Reshaping an antibody against serine acetyltransferase

The target is a bacterial serine acetyltransferase, an enzyme of cysteine biosynthesis. The site is mostly loops, with a helical stretch near the N-terminus at one edge, and it mixes charged side chains with hydrophobic ones such as valine and proline.

Target sequence: MLKHLGRDLRNKAKWCYGDDHWPNLIKTLLTDGTAAMILYRAMQQSRAWRLTPLEMIFNKLNVMIGQCIIGRGAEFGPGLVFIHSQGIVINGATRGGQDIHIEHQVTIGAEKRRSPVLGNGVFLGAGCKVLGAVTIGDHARIGANAVVLHDVPAYATAVGIPARVVRQRSAEEADAEWADL

The starting binder, an antibody Fv: VH: DVQLQESGPSLVKPSQTLSLTCSVTGDSISSGPWSWIRKFPGNRLEYMGYVFHDDNTYYNPSLKSRISITRDTSKNQYYLDLNSVTTEDTATYYCANLFRDYWGQGTLVTVSA VL: DIVLTQSPATLSVTPGNSVSLSCRASQSIEYNLHWYQQKSHESPRLLIKYAEDRVSGIPSRFRGRGRGTRFRLSINSVETEDFGMYFCQQLSFNLTTFGGGTKLEIK

Co-folded model of the target and the binder:
């Protein structure tokens, strides 16, 4: 939904430049990956209005401009950030909460017609694969190039192929890591 | 196409253990979380807790000493055990997966002598 | 602990009129507030996700607004099928809570 784009941009400004004051919001509009975020929300809004040709146009533009493939049915709450957009592939049955951050070359894929569900504040590291009917808990971090085939608990860090939990954080620790990122 | 069905006794005596089963069809319970929620006669909803990956659980602190939620992935079922019930535990009990918006039909359990 | 306080507890309305239901969170939950409808002898039905996102298939007369600690559900031109209980909810892997509910009844 376009109404979420403001929080999306503010979250990216905080991630990239430290705060979301208006000079950094302008920098964010010029930062790579932002076009993909805008095109995704435009596509999502067109879908909500049932304007299928416009929905398809924004989706196609995102392939060309964002260099990402985001299934038209994918739903993410406010505050979605593509840190980099190149090589992101997201299945259209994906459901995600608020404040999700996605690095480049992340795959969120279905398996046997089941797609992942992501909680709030999830971080997906570059090149990771999240596949099938898995649930990623709130504030979980998925390490670069990890292959996630099983659920990841809230506040956990999972790495490796196949991914396994290597750290379980408290809510306070997760909030501190968010501020550093 | 996903269905959750609660089963168990409709009447339990005080001080006994309330035990309910949720049978899930159309999806695997190996991916969670799978929750129990109850609705009291005054129409108040209470989140009781969930069971999750590797049998990790979360329980509402108000129930922590009395509640146990377990699962059997081979039967595609998960369970609620609530110990030492009183008449205040009379409610309609629902199984649910709130992250995928799955709800059972609910089952009324009355606790009375 | 996040406490959700709904008001009013009961709201009487003549069909065709519009109403607004309130939910207040004890601390900021940003947009993590969801609205359910529950009619007698039915399971809760999700209406609105993330404060403002209407679920597919929900009539456009239902509108959610809010951010932070104050949230409202509006129903324009209430229909006879809309009477029942309404709950706000915040969804979390650790702390999921429901509001006390608002009963919408015919005046």
């Amino acid at each position: 939904m376009l109404k979420h784009l403001g929080r999306d941009l503010r979250n990216k400004a905080k991630w990239c430049y430290g705060d979301d004051h208006w000079p950094n919001l302008i920098k964010t509009l010029l930062t790579d990956g932002t076009a993909a975020m805008i095109l995704y929300r435009a596509m999502q809004q067109s879908r909500a209005w049932r304007l299928t040709p416009l929905e398809m146009i924004f989706n196609k533009l995102n392939v060309m401009i964002g260099q990402c493939i985001i299934g038209r049915g994918a739903e993410f709450g406010p505050g979605l950030v593509f840190i980099h957009s190149q090589g992101i592939v997201i299945n259209g049955a994906t459901r995600g909460g608020q404040d999700i951050h996605i690095e480049h070359q992340v795959t969120i894929g279905a398996e046997k017609r089941r797609s992942p569900v992501l909680g709030n504040g999830v971080f997906l590291g570059a090149g990771c694969k999240v596949l099938g009917a898995v649930t990623i808990g709130d504030h979980a971090r998925i390490g670069a190039n990890a292959v996630v085939l099983h659920d990841v608990p809230a506040y956990a860090t999972a790495v490796g192929i196949p991914a396994r939990v290597v750290r379980q954080r408290s809510a306070e620790e997760a909030d501190a890591e968010w501020a550093d990122l | 196409d996903v269905q959750l069905q609660e089963s168990g006794p409709s009447l339990v005596k005080p001080s006994q253990t309330l035990s309910l089963t949720c049978s899930v069809t159309g999806d695997s319970i190996s991916s969670g979380p799978w929750s129990w929620i109850r609705k009291f006669p005054g129409n108040r909803l209470e989140y009781m807790g969930y069971v999750f990956h590797d049998d990790n659980t979360y329980y509402n602190p108000s129930l922590k000493s009395r509640i146990s939620i377990t699962r059997d992935t081979s039967k595609n079922q998960y369970y609620l055990d609530l110990n030492s019930v009183t008449t205040e535990d009379t409610a309609t009990y629902y199984c649910a997966n709130l992250f995928r918006d799955y709800w059972g039909q609910g089952t009324l359990v009355t606790v009375s002598a | 602990d996040i406490v959700l306080t709904q008001s009013p507890a009961t709201l009487s309305v003549t069909p065709g009129n519009s109403v607004s239901l309130s939910c207040r969170a004890s601390q900021s939950i940003e947009y993590n507030l969801h609205w359910y409808q529950q009619k007698s002898h039915e399971s809760p039905r999700l209406l609105i996700k993330y404060a403002e996102d209407r679920v597919s298939g929900i009539p456009s007369r239902f509108r959610g607004r809010g951010r932070g600690t104050r949230f409202r559900l509006s129903i324009n031109s209430v229909e006879t099928e809309d009477f029942g209980m309404y709950f706000c909810q915040q969804l979390s892997f650790n702390l999921t809570t429901f509001g006390g509910g608002t009963k919408l009844e015919i005046k």

Every structure and every outcome here comes from a computed model of the complex, and nothing is measured. Numbering runs sequentially along each chain and follows no antibody scheme. Binder residues carry VH or VL, and all others belong to the target. Each step is compared with the parent, the best design so far.

Is VH F52W + VL Y50H something we would regret ordering? Prediction: Probably; binding gets much worse.

In the parent, VH Phe52 in CDR-H2 lies against Asp151, Val152 and Pro153. VL Tyr50 in CDR-L2 covers Pro78, Gly97 and Gln98 and hydrogen-bonds to Asn120. The variant cannot be placed reliably on the target, so its contacts are unknown. Tryptophan may be too bulky for one patch, or histidine too small for the other, but the pair does not tell us which.

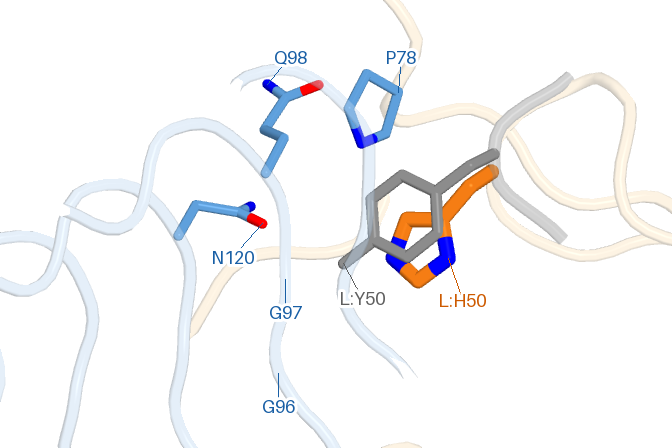
VL Y50H overlaid on the parent's pose, with the old side chain gray, the new one orange, and target residues including Pro78, Gln98 and Asn120 blue. Only one of the repeated predictions is pictured each time, with dashes for its possible hydrogen bonds; the text follows the consensus of the predictions, so the two can differ.

Does VH G32H give better affinity than the parent has? Prediction: No, far poorer affinity.

VH Gly32 in CDR-H1 hydrogen-bonds through its backbone to Thr135 and Asp151. With histidine there, no trustworthy complex emerges. Glycine lets a backbone approach closely and bend in unusual ways, and a ring could interfere with either.

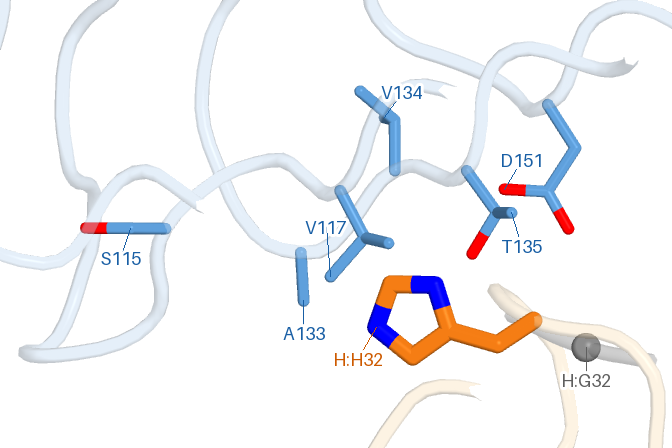
VH G32H laid onto the parent's pose, near Val117, Thr135 and Asp151.

Would VH H53K help or hurt the interaction? Prediction: Hurt.

VH His53 in CDR-H2 rests against His150 and Asp151. A lysine beside an aspartate looks attractive on paper, but the variant's placement is too uncertain to show a salt bridge. A flat ring may suit this surface better than a flexible charged chain.

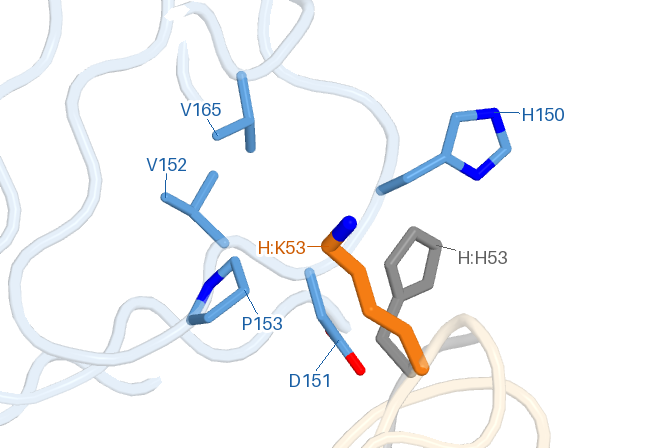
VH H53K beside His150, Asp151 and Pro153.

Is the effect of VL N94Y on affinity positive, negative or null? Prediction: Strongly negative.

VL Asn94 in CDR-L3 only grazes Tyr155, and the tyrosine variant has no dependable binding mode. So faint a contact does not explain so large a loss.

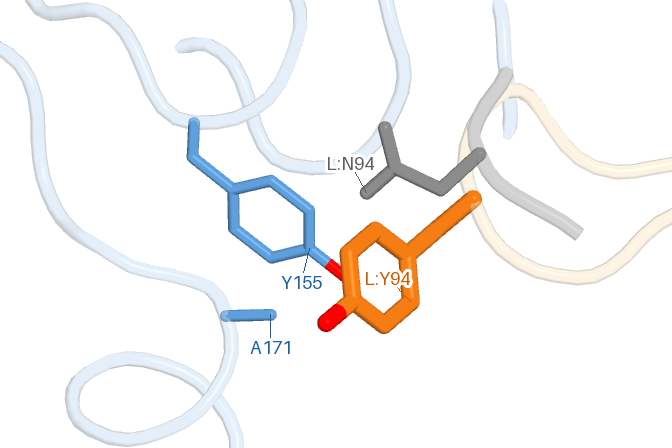
VL N94Y with Tyr155 and Ala171.

Does the VH G32D variant hold onto the target as well as before? Prediction: No, it holds on much less well.

The backbone bonds from VH Gly32 to Thr135 and Asp151 are at stake again, and the model settles on no clear arrangement. Repulsion from Asp151 could contribute, but since histidine also fares badly, lack of room is the simpler inference.

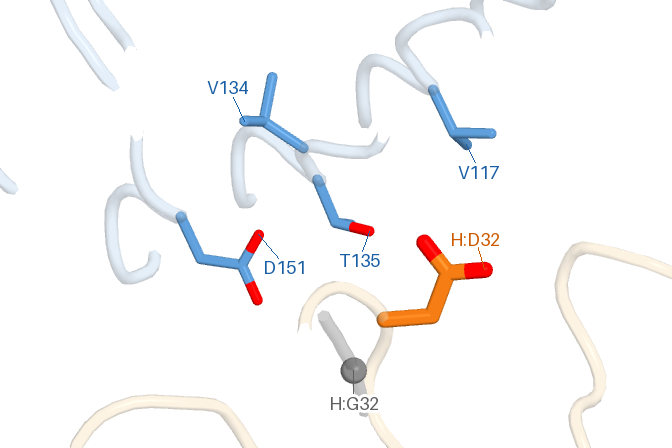
VH G32D superposed on the parent's pose, next to Thr135 and Asp151.

Would we regret ordering VL Y50D + VL D53E? Prediction: Probably; binding falls sharply.

Both swaps lie in CDR-L2. One removes the ring covering Pro78, Gly97 and Gln98. The other lengthens VL Asp53, which forms a salt bridge with Lys3 and both touches and hydrogen-bonds to His4. The new contacts cannot be read with confidence. Putting a charge where a ring meets proline is plausibly costly, though neither swap is tested alone.

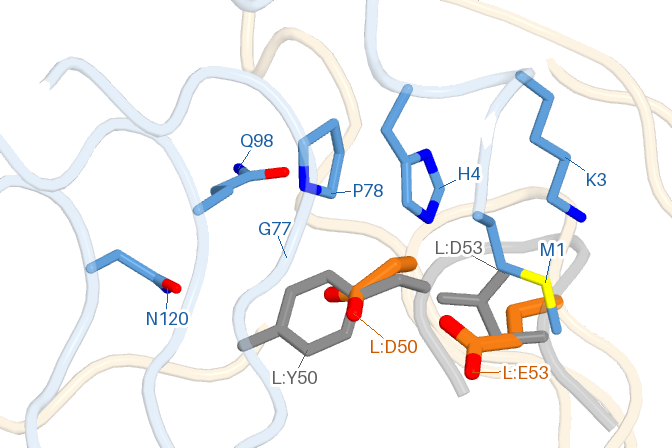
VL Y50D + VL D53E among Lys3, His4, Pro78, Gln98 and Asn120.

Does VH N56D improve on the parent's affinity? Prediction: No, affinity is poorer.

VH Asn56 in CDR-H2 just brushes Pro153, and the variant's position on the target is unresolved. Aspartate has nearly the same shape as asparagine, so the added charge may matter, but the contacts offer no explanation.

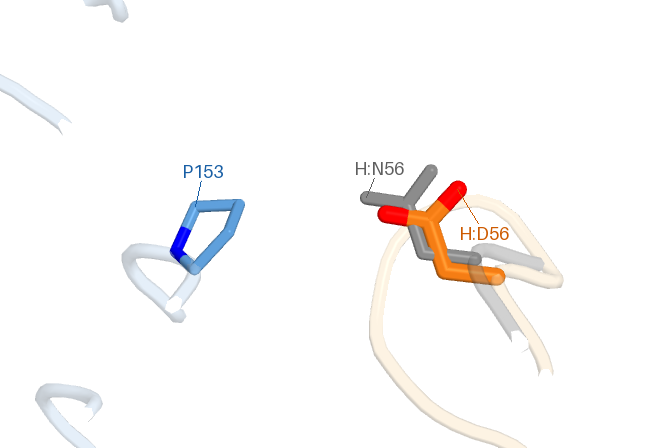
VH N56D next to Pro153.

Would VH S31R + VL S92R help or hurt? Prediction: Hurt, and badly.

VH Ser31 in CDR-H1 hydrogen-bonds to Asp151 and the backbone of Ala133, while VL Ser92 in CDR-L3 scarcely reaches Asp138. Each arginine would have an acid nearby, yet no convincing complex results. Perhaps one or both are too long to pair up from where they sit.

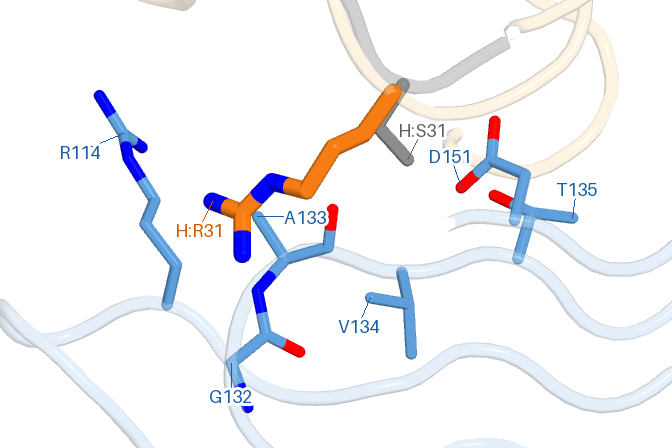
VH S31R laid onto the parent's pose, near Arg114, Ala133 and Asp151.

Is the effect of VH F99Y positive, negative or null? Prediction: Strongly positive.

VH Phe99 in CDR-H3 makes only glancing contact with Val117, whereas tyrosine packs against it. The added hydroxyl shows no hydrogen bond to the target, so the gain may come from a better-seated ring. It comes even though VL Phe93 slips off Thr135 and VL Glu30 ends up near the like-charged Asp99. This variant becomes the parent.

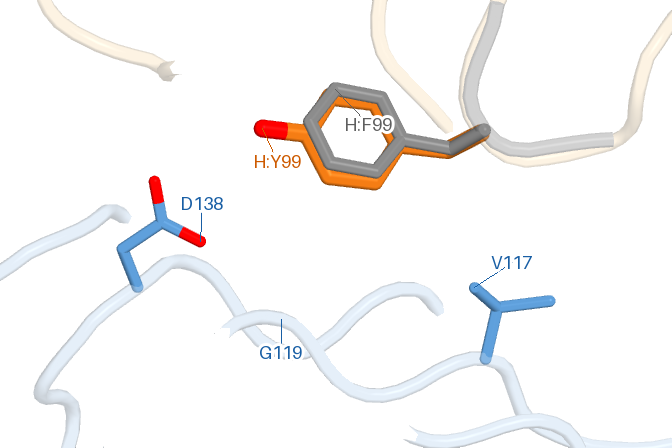
VH F99Y with Val117, Gly119 and Asp138.

Does VL D53I + VL F93T hold on as well as this new parent? Prediction: No, far less well.

VL Asp53 leans on His4 and hydrogen-bonds to it, a bond that an isoleucine side chain cannot make. VL Phe93 in CDR-L3 spreads over Gly137, Asp138 and Ala154, a span that threonine is probably too small to cover. With no reliable structure for the variant, either loss could be responsible.

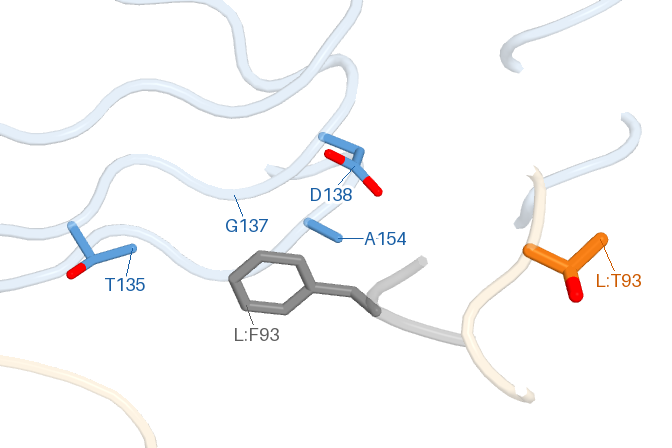
VL F93T overlaid on the parent's pose, by Gly137, Asp138 and Ala154.

Is VL F93Y an order we would regret? Prediction: Probably; binding is much weaker.

Besides its ring contacts, VL Phe93 makes a backbone hydrogen bond to Asp138. Adding just a hydroxyl leaves the binding mode in doubt, perhaps because that group finds neither space nor a partner. Notice that the same chemical change is favored at VH position 99: whether a swap is conservative depends on its surroundings.

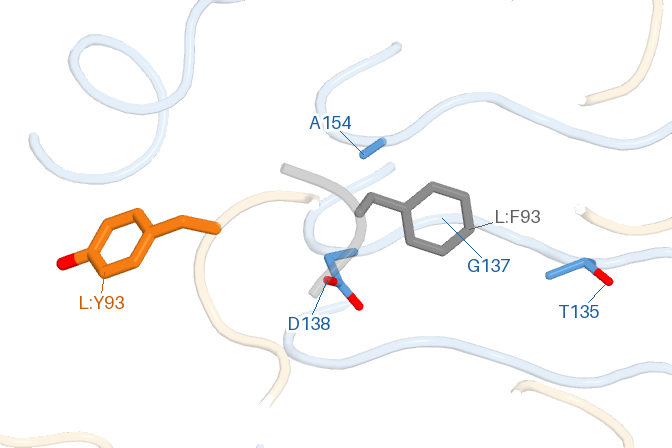
VL F93Y superposed on the parent's pose, with Thr135, Gly137, Asp138 and Ala154.

Does VH G32L + VL E30D give better affinity than the parent? Prediction: No, much poorer.

In this parent the backbone of VH Gly32 bonds to Asp151, and VL Glu30 in CDR-L1 forms a salt bridge with Arg7 while lying near Asp99. The variant cannot be positioned with any certainty. Leucine fits the pattern of side chains faring poorly in place of this glycine, although the shorter acid might also struggle to reach Arg7.

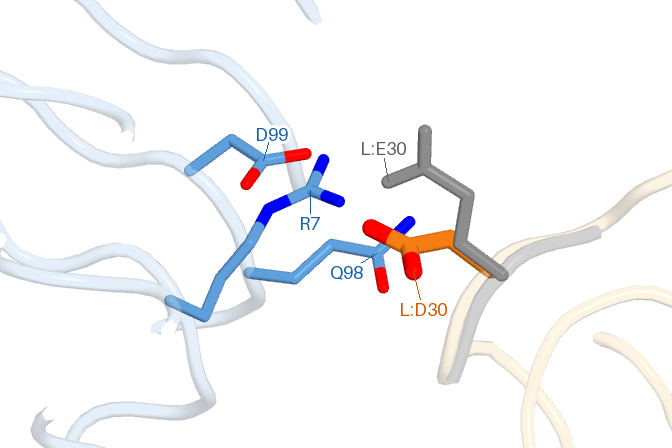
VL E30D laid onto the parent's pose, near Arg7, Gln98 and Asp99.

Would VH S31Y help or hurt the interaction? Prediction: Help.

The serine's hydrogen bonds to Ala133 and Asp151 give way to a ring lying on Ala133 and Val134. Elsewhere, VH Arg100 gains a hydrogen bond to the Ala133 backbone, and VL Phe93 returns to Thr135. Covering hydrophobic surface may be worth more here than polar bonds for which water competes. VH S31Y joins VH F99Y in the parent.

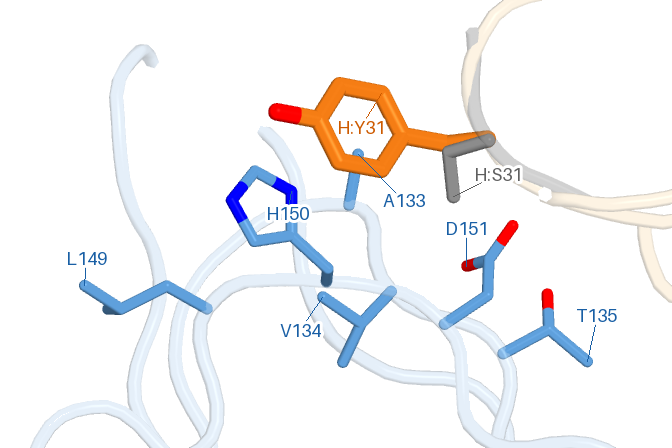
VH S31Y beside Ala133, Val134 and Asp151.

Is the effect of VH Y31S + VH N56Q positive, negative or null? Prediction: Negative.

Serine recovers its old hydrogen bonds but gives up the packing on Ala133 and Val134. VH Arg100 loses its bond to Ala133 and sits near the like-charged Arg114, and VL Glu30 stops packing against Arg7. VH Gln56 skims Pro153 just as asparagine does. Given the previous step, losing the tyrosine is the likelier cause, and the parent keeps it.

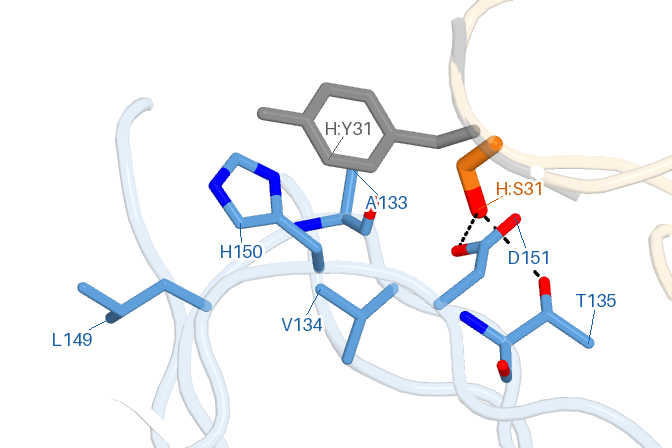
VH Y31S with Ala133, Val134 and Asp151.

Does the VH H53Y variant still hold on as well? Prediction: Yes, about as well.

Histidine contacts His150 and Asp151, while tyrosine contacts Asp151 and Pro153. This looks like an even trade and, set beside the lysine result, suggests a preference for a ring. The parent retains VH His53.

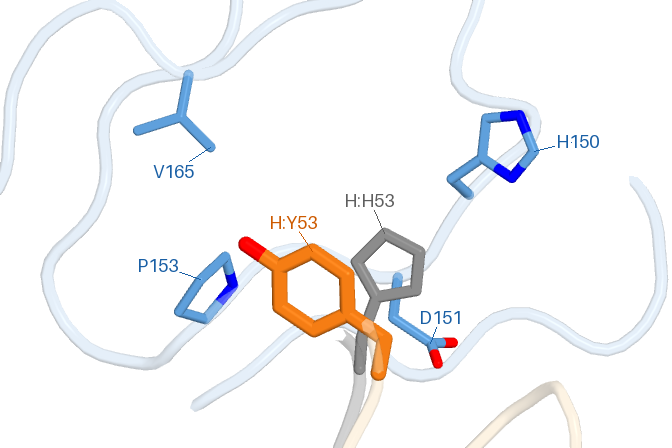
VH H53Y among His150, Asp151 and Pro153.

Would we regret ordering VL S92Y? Prediction: Probably; binding gets far worse.

VL Ser92 sits at the very edge of contact with Asp138, and tyrosine yields no credible fit to the target. The earlier variant with arginine here also does poorly, albeit alongside another swap, so this position may need to stay small.

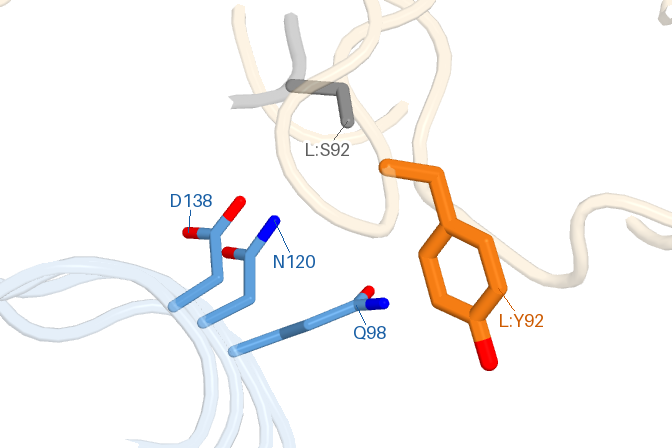
VL S92Y overlaid on the parent's pose, near Gln98, Asn120 and Asp138.

Does VL I29L + VL E30I give better affinity than the parent has? Prediction: Yes, better affinity.

In CDR-L1, VL Ile29 hardly meets Gln98, whereas VL Leu29 hydrogen-bonds to it through its backbone. VL Ile30 keeps the packing against Arg7 but gives up the salt bridge. A small shift of the loop toward Gln98 may outweigh that loss, though neither swap can be credited alone. Both are carried forward.

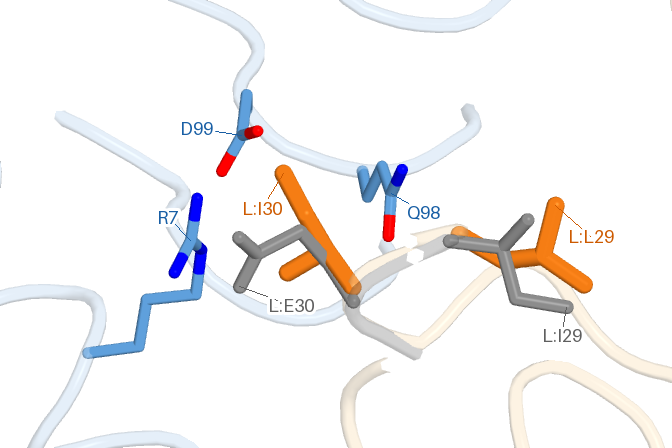
VL I29L + VL E30I with Arg7, Gln98 and Asp99.

The best design overall carries VH S31Y + VH F99Y + VL I29L + VL E30I. Its interface is modelled with confidence, and it is predicted to bind far better than the starting antibody.

Final sequence: VH: DVQLQESGPSLVKPSQTLSLTCSVTGDSISYGPWSWIRKFPGNRLEYMGYVFHDDNTYYNPSLKSRISITRDTSKNQYYLDLNSVTTEDTATYYCANLYRDYWGQGTLVTVSA VL: DIVLTQSPATLSVTPGNSVSLSCRASQSLIYNLHWYQQKSHESPRLLIKYAEDRVSGIPSRFRGRGRGTRFRLSINSVETEDFGMYFCQQLSFNLTTFGGGTKLEIK

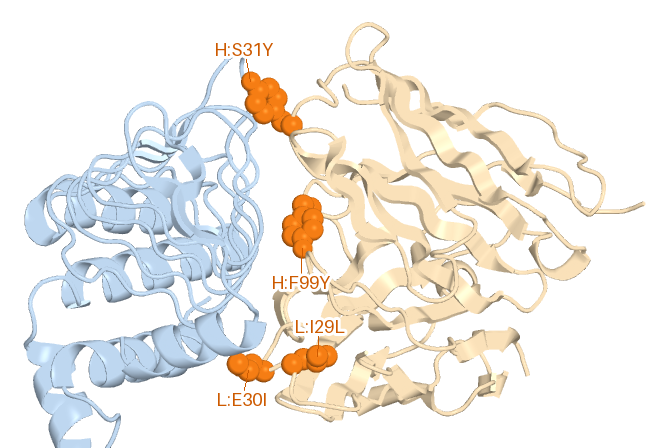
The whole final complex, with the target pale blue, the binder pale orange and the side chains that differ from the start as orange spheres.

So what does this target want from a binder? The predictions favor aromatic rings on its small hydrophobic patches: VH Tyr99 on Val117, and VH Tyr31 on Ala133 and Val134. They favor keeping VL Phe93 over Gly137 and Ala154, and either histidine or tyrosine at VH position 53. On the evidence of paired swaps only, they also favor VH Phe52 against Val152 and Pro153, VL Tyr50 against Pro78, VL Asp53 by His4, and aliphatic VL Leu29 and VL Ile30 by Gln98 and Arg7.

Polar contacts complete the modelled interface, although these positions go untested. VH Asp27 pairs with Arg114, VL Lys49 with Glu75, and VL Glu52 with Lys3, while VH Arg100 bonds to the backbone of Ser115 and Ala133.

The predictions argue against replacing VH Gly32, putting bulky residues in place of VL Ser92 or VL Asn94, adding a hydroxyl to VL Phe93, or introducing lysine at VH position 53 or aspartate at VH position 56. Placing a positive charge near a target acid brings no predicted gain in any variant tried. On this surface, the models favor close packing that leaves the backbone free to make its hydrogen bonds.